Interviewer: A lone tryptophan stands out in the binding site of our target, a TPR_REGION domain-containing protein from Haemonchus placei.

The target sequence is: MLILEIYIITALLHWADKISPDEIENIFFIGKTYDAMGNYINAKTYLDKVVSMSGNPDCAIECEYVEEAKQILSGPNYS

The starting minibinder is: MSKLSPEERALYELVKSQPGVKVEEVPDDFPESPAAVARKVVRLLQAGDVNGAMALVAKTFEREEAA

How do they meet?

Designer: That tryptophan, W15, touches binder L11 in helix 1, V37 and V41 in helix 2, and V57 and F61 in helix 3. Helix 2 also reaches the target's polar E23, E25 and N26. All structures and binding changes here are computed, not measured.

Interviewer: Each round makes substitutions in the incumbent, the best binder so far. True or false: A38N, at a helix 2 alanine resting against target A16 and I19, would cost some binding.

Designer: False; predicted binding improves, and this becomes the incumbent. The asparagine hydrogen-bonds to target N26 and the backbone of A16 and S20. Satisfying those polar groups probably outweighs losing binder R39's salt bridge to target E23.

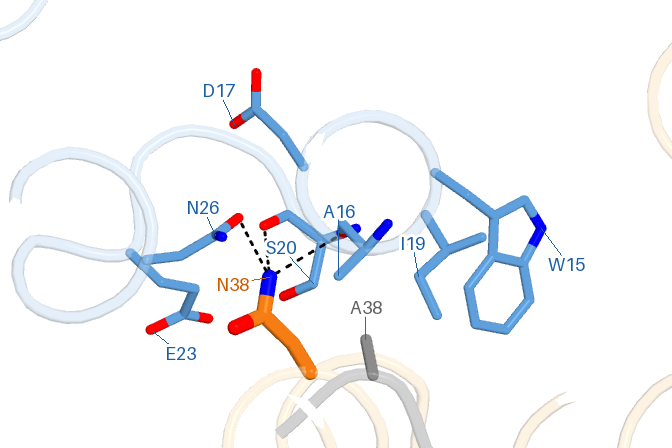
A38N near target A16, S20 and N26, with the old side chain gray, the new one orange and target residues blue. Only one of the repeated predictions is pictured each time, with dashes for its possible hydrogen bonds; the discussion ignores those that don't recur across predictions.

Interviewer: Next door, binder R39 only grazes target E25. How's binding affected by R39K?

Designer: It isn't, really, in the prediction, so the incumbent stays. Lysine keeps both the positive charge and the marginal contact, which may explain the tie.

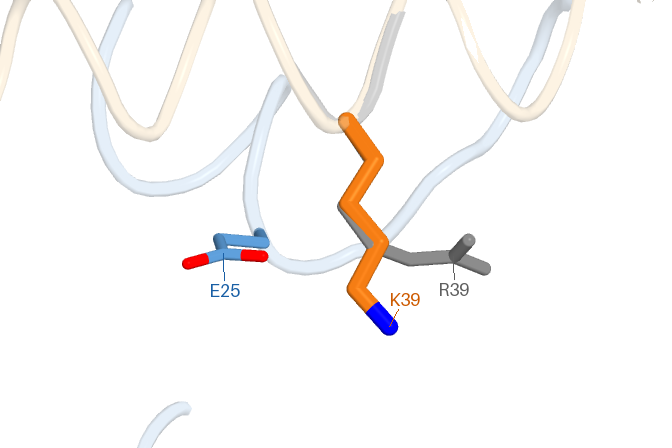
R39K beside target E25.

Interviewer: In helix 2, V42 touches target E25 and N26, while L45 meets target I9, L12, L13 and F29. Should V42T with L45I go into affinity maturation?

Designer: Optional; predicted binding seems unaffected, and neither is kept. Both retain those neighbours, plausibly because their sizes hardly change. Threonine gains a hydrogen bond to target N26 as binder N38 loses its own.

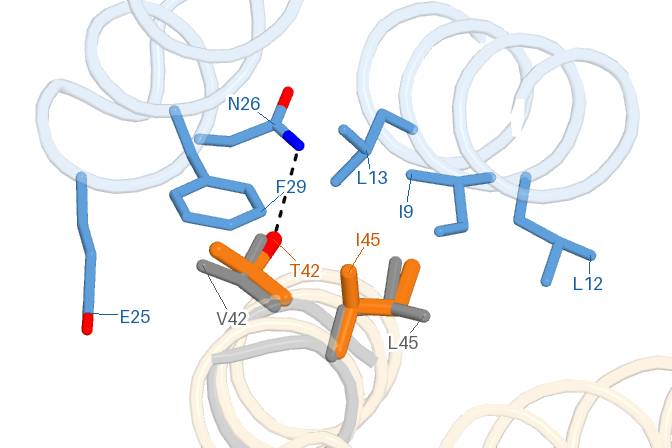
V42T and L45I among target I9, L12, L13, E25, N26 and F29.

Interviewer: Helix 2's A35 skims target S20 and E23, near the hydrogen bonds of binder N38. Is binding worse or better with A35L and N38A?

Designer: Worse, as modelled. Leucine settles against target S20, and alanine against W15, A16 and I19. Losing the asparagine's hydrogen bonds is the likely cost, though leucine may contribute.

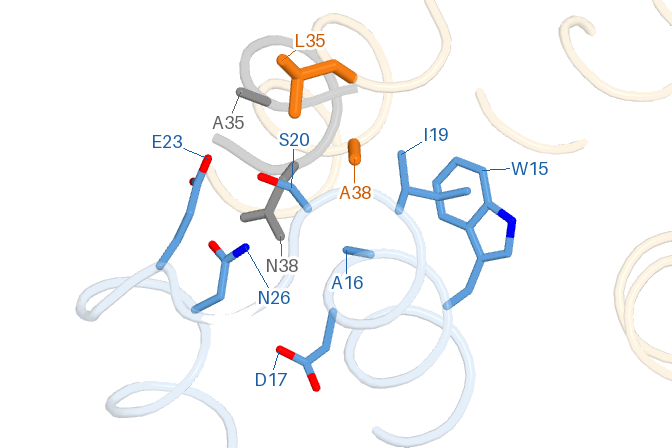
A35L and N38A near target A16, I19, S20 and E23.

Interviewer: Also in helix 2, P34 touches target I19, and R43 forms a salt bridge with target E25. In what direction, if any, would P34H plus R43L move binding?

Designer: Sharply downward, by prediction. Histidine still meets target I19, but leucine makes no lasting contact. Binder R39 takes over the bridge, apparently without making up for the change. Either substitution could be responsible.

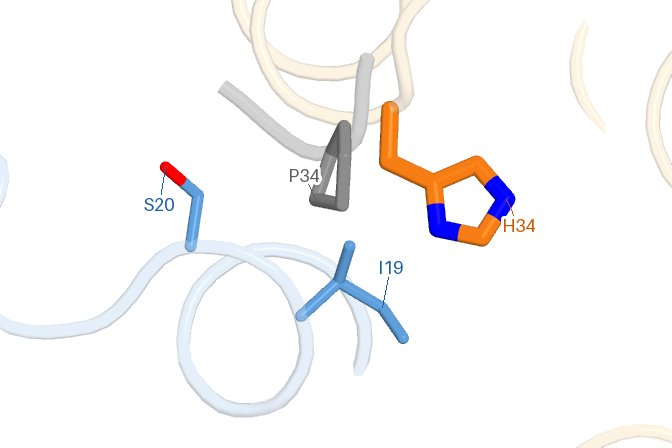
P34H beside target I19 and S20.

Interviewer: Binder A35 lies at the fringe of target S20 and E23, and V42 against target E25 and N26. True or false: A35L with V42Y would cost binding.

Designer: True, much predicted binding is lost. Leucine reaches target E23, while tyrosine leaves valine's partners for target F29. Binder E7 also loses its salt bridge to target K18. The ring may be too bulky, though its effect isn't isolated.

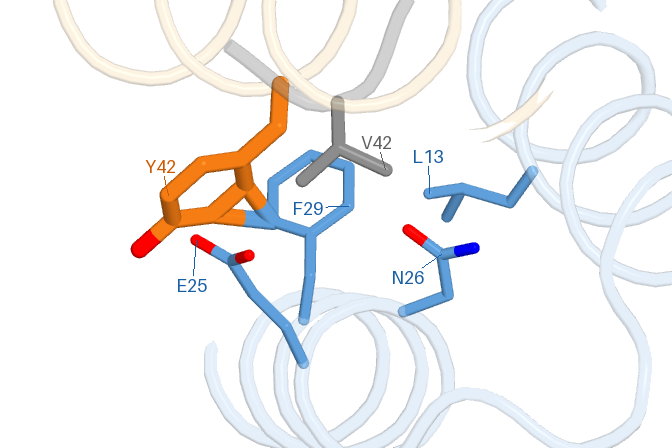
V42Y among target L13, E25, N26 and F29.

Interviewer: Binder N38 hydrogen-bonds to target A16, S20 and N26; V50, in helix 3, contacts target E5 and I9. How's binding affected by N38A with V50H?

Designer: Very negatively, the model suggests, and the binder shifts position. Histidine hydrogen-bonds to target E5 but leaves I9, and alanine now meets target L12. Giving up a polar anchor and a hydrophobic contact together may let the binder slide.

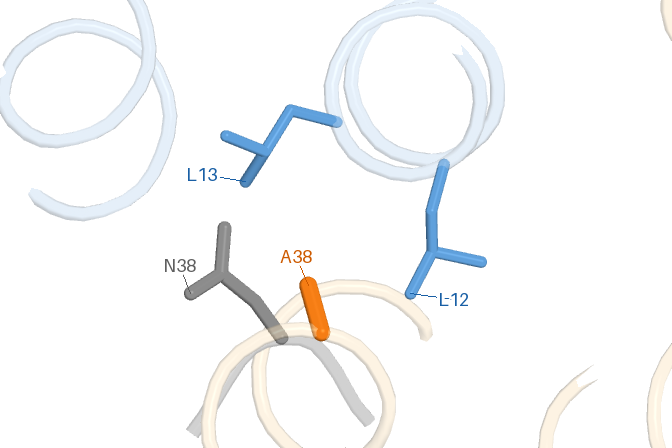
N38A near target L12 and L13, with the old binder laid onto the new pose.

Interviewer: F61 in helix 3 leans on target W15. Should F61L go forward?

Designer: Optional; computed binding is about level, so phenylalanine stays. Leucine also contacts the tryptophan, suggesting that a hydrophobic side chain suffices here without an aromatic ring.

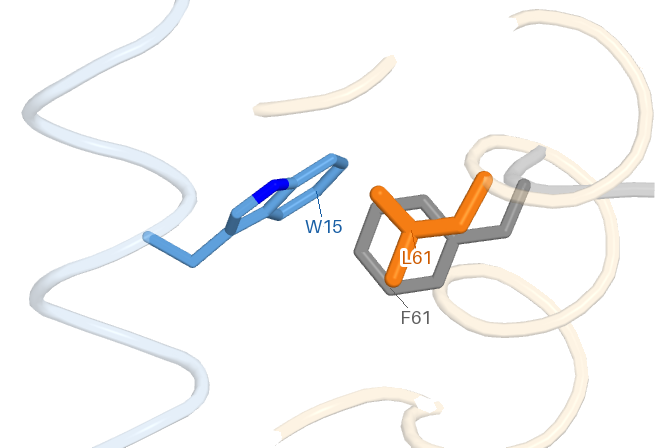
F61L against target W15.

Interviewer: Helix 2's K40 has no lasting target contact, unlike N38 with its bonds to target N26 and the nearby backbone. Is binding worse or better with N38A and K40L?

Designer: Worse, by prediction. Alanine touches target L12, and leucine finds no steady partner. Binder V37 also loses target W15 and I19. The missing hydrogen bonds again seem the likeliest cause, although K40L can't be cleared.

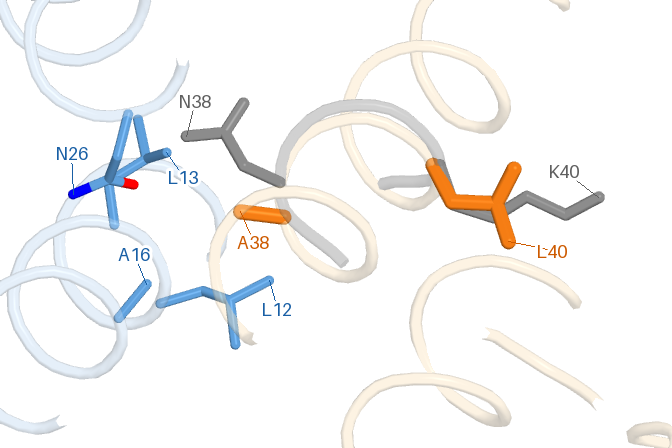
N38A and K40L with target L12, L13, A16 and N26, the old binder overlaid on the new pose.

Interviewer: Binder L11 sits against target L12 and W15, and V50 against target E5 and I9. Which way, if any, would L11K with V50I move binding?

Designer: Steeply downward in the model. Isoleucine keeps valine's partners, but lysine hardly reaches target W15, and binder L14 loses target Y7 and I8. A charge on this hydrophobic patch plausibly loosens helix 1, though the two effects aren't separated.

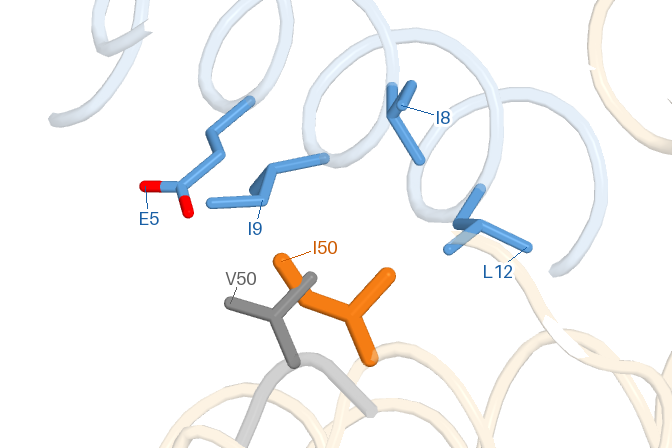
V50I near target E5, I8, I9 and L12.

Interviewer: True or false: V42L, replacing the valine against target E25 and N26, would cost binding.

Designer: True, and the predicted loss is large. Leucine contacts target N26 and F29, while binder N38 loses its hydrogen bond to the backbone of target S20. The longer side chain seems to disturb that neighbouring anchor.

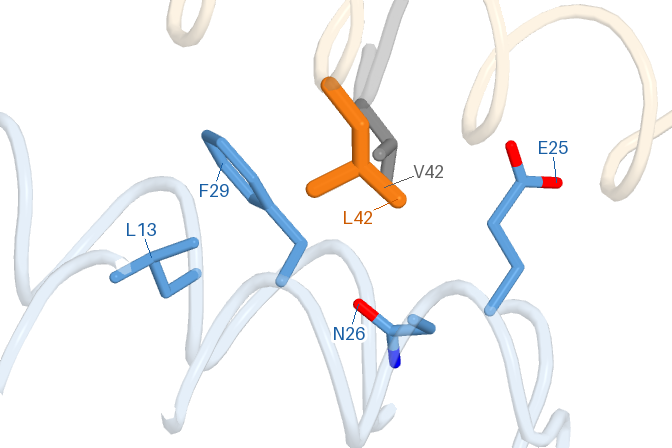
V42L among target L13, E25, N26 and F29.

Interviewer: In helix 3, V50 touches target E5 and I9, while E64 has no steady partner. How's binding affected by V50L with E64R?

Designer: Positively, as computed; both join N38 in the new incumbent. Leucine keeps the same partners, arginine brushes target W15 and I19, and binder E8 gains a hydrogen bond to W15. Fuller packing or a positive charge near an acidic target might help, but neither substitution can take sole credit.

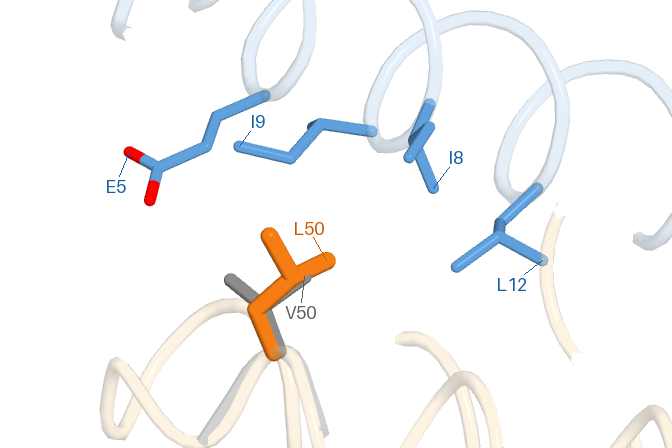
V50L near target E5, I8, I9 and L12.

Interviewer: In helix 2, A35 just reaches target S20 and E23, and Q46 rests on target F29. Should A35K with Q46V go into affinity maturation?

Designer: Optional; expected binding hardly changes, and the incumbent stands. Lysine forms a salt bridge with target E23, and valine keeps F29, though binder L45 loses it. A bridge at the rim may be worth little when water competes.

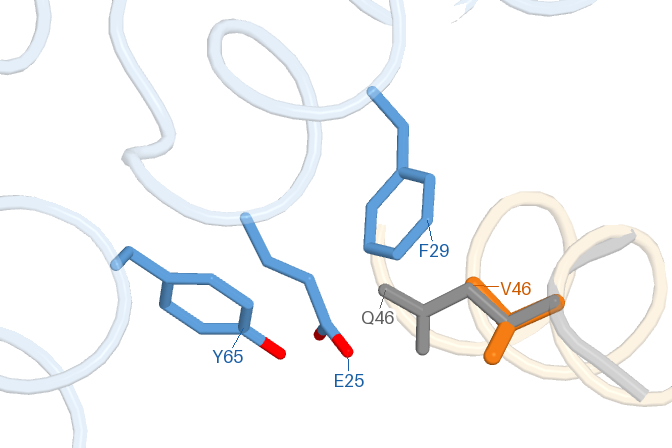
Q46V near target E25, F29 and Y65.

Interviewer: Binder L45 nestles among target I9, L12, L13 and F29. Is binding worse or better with L45I alone?

Designer: Neither; the prediction is essentially unchanged, so leucine stays. Isoleucine gives up target F29 but holds I9, L12 and L13, which appear to be enough.

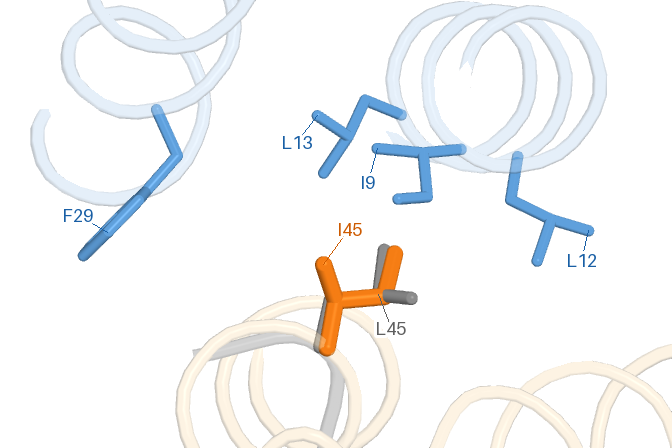
L45I among target I9, L12, L13 and F29.

Interviewer: Binder Q46 lies against target F29. In what direction, if any, would Q46V alone move binding?

Designer: No direction; modelled binding stays put, as does the incumbent. Valine still meets the ring, although binder L45 loses it. Glutamine's amide therefore seems dispensable.

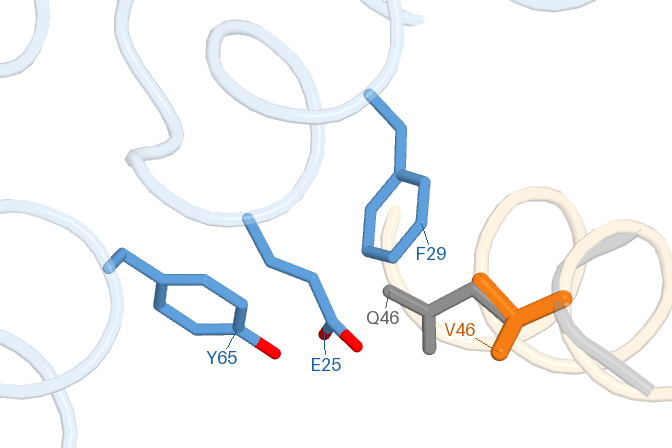
Q46V beside target E25, F29 and Y65.

Interviewer: True or false: N38I, at the asparagine bonded to target N26 and the backbone of A16 and S20, would cost binding.

Designer: True, predicted binding falls a long way. Isoleucine touches target W15, A16, I19, S20 and N26, but its side chain cannot hydrogen-bond. Filling the space apparently doesn't replace pairing with its polar groups.

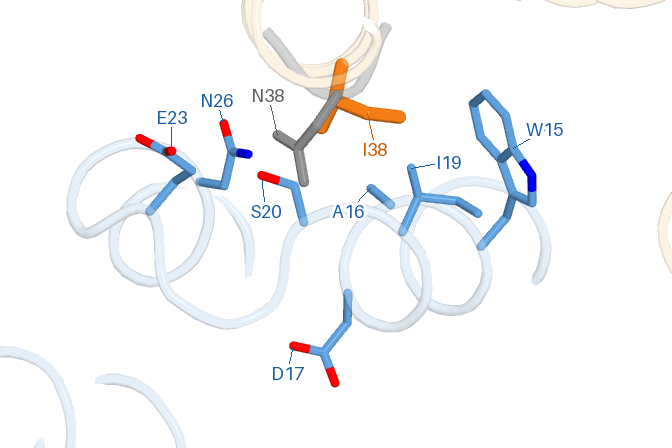
N38I among target W15, A16, I19, S20 and N26.

Interviewer: Binder V42 has polar neighbours in target E25 and N26. How's binding affected by V42Q?

Designer: Very negatively, by prediction. Glutamine hydrogen-bonds to target N26, but binder N38 loses its bond to target S20, and binder L45 leaves target I9. Since threonine is tolerated and leucine isn't, compact shape probably matters more than polarity.

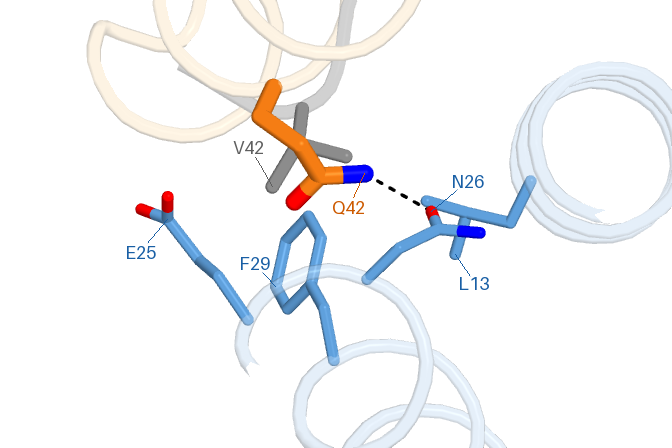
V42Q among target L13, E25, N26 and F29.

Interviewer: Binder A35 grazes target S20 and E23, while V57 in helix 3 contacts target L12 and W15. Should A35L with V57I go forward?

Designer: No; the pair seems to undermine predicted binding badly. Leucine meets target E23, while isoleucine keeps W15 but loses L12. Binder E8 and V37 also lose their packing against the tryptophan. Crowding there is plausible, but A35L is never seen alone and could share the blame.

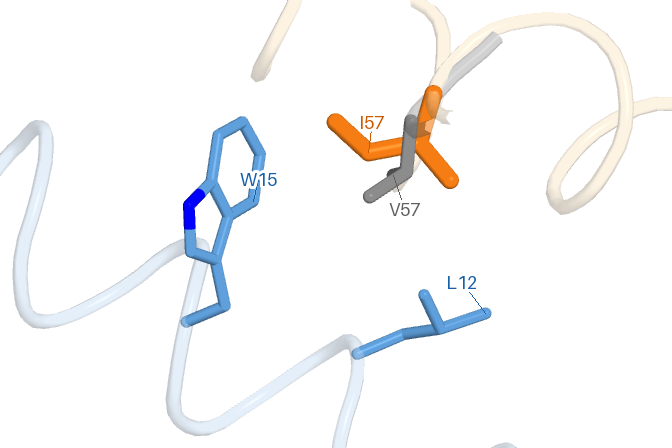
V57I beside target L12 and W15.

Interviewer: Binder R39 lightly touches target E25, and R64 skims target W15 and I19. Is binding worse or better with R39Y and R64Y?

Designer: Worse, as computed. Binder Y39 remains marginal at target E25, while Y64 settles against target W15. These contacts don't explain the drop; removing two positive charges near an acidic target might.

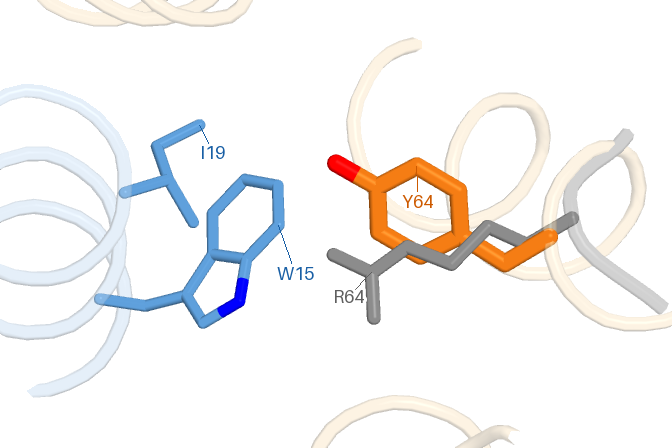
R64Y near target W15 and I19.

Interviewer: Which design comes out best overall?

Designer: The one carrying A38N, V50L and E64R. It is predicted to bind far better than the start, with a confidently modelled interface.

Its sequence is: MSKLSPEERALYELVKSQPGVKVEEVPDDFPESPAAVNRKVVRLLQAGDLNGAMALVAKTFERREAA

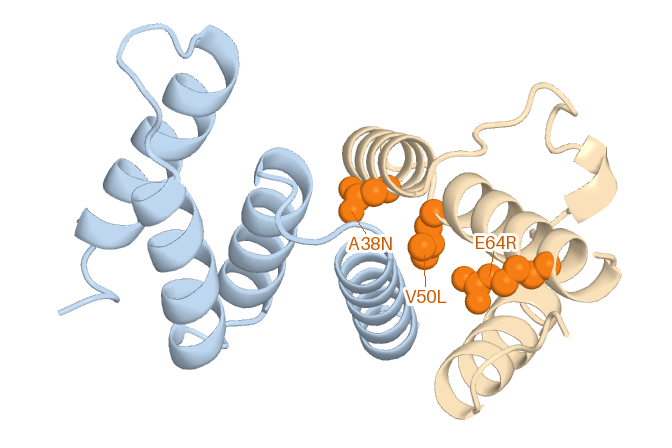
The final complex, target pale blue and binder pale orange, with the side chains changed by A38N, V50L and E64R as orange spheres.

Interviewer: So what does this target want from a binder?

Designer: The predictions favor a hydrophobic face with a precise polar anchor beside it. Binder L11, V37, V57 and F61 surround target W15, while binder L14, L45, L50 and M54 cover the patch around target I8 and I9. The anchor is asparagine at binder position 38, bonded to the target's backbone and N26. Nearby, binder position 42 needs a small, beta-branched side chain, valine or threonine. L50 and R64 are favored as a pair, and R43's bridge to target E25 looks worth keeping.

There is latitude in the binder for lysine at 35 or 39, isoleucine at 45, valine at 46 and leucine at 61. The predictions argue most clearly against nonpolar residues at 38 and longer ones at 42. Less certainly, because the evidence comes from pairs, they disfavor a charge at 11, extra bulk at 57, and trading the arginines for uncharged side chains.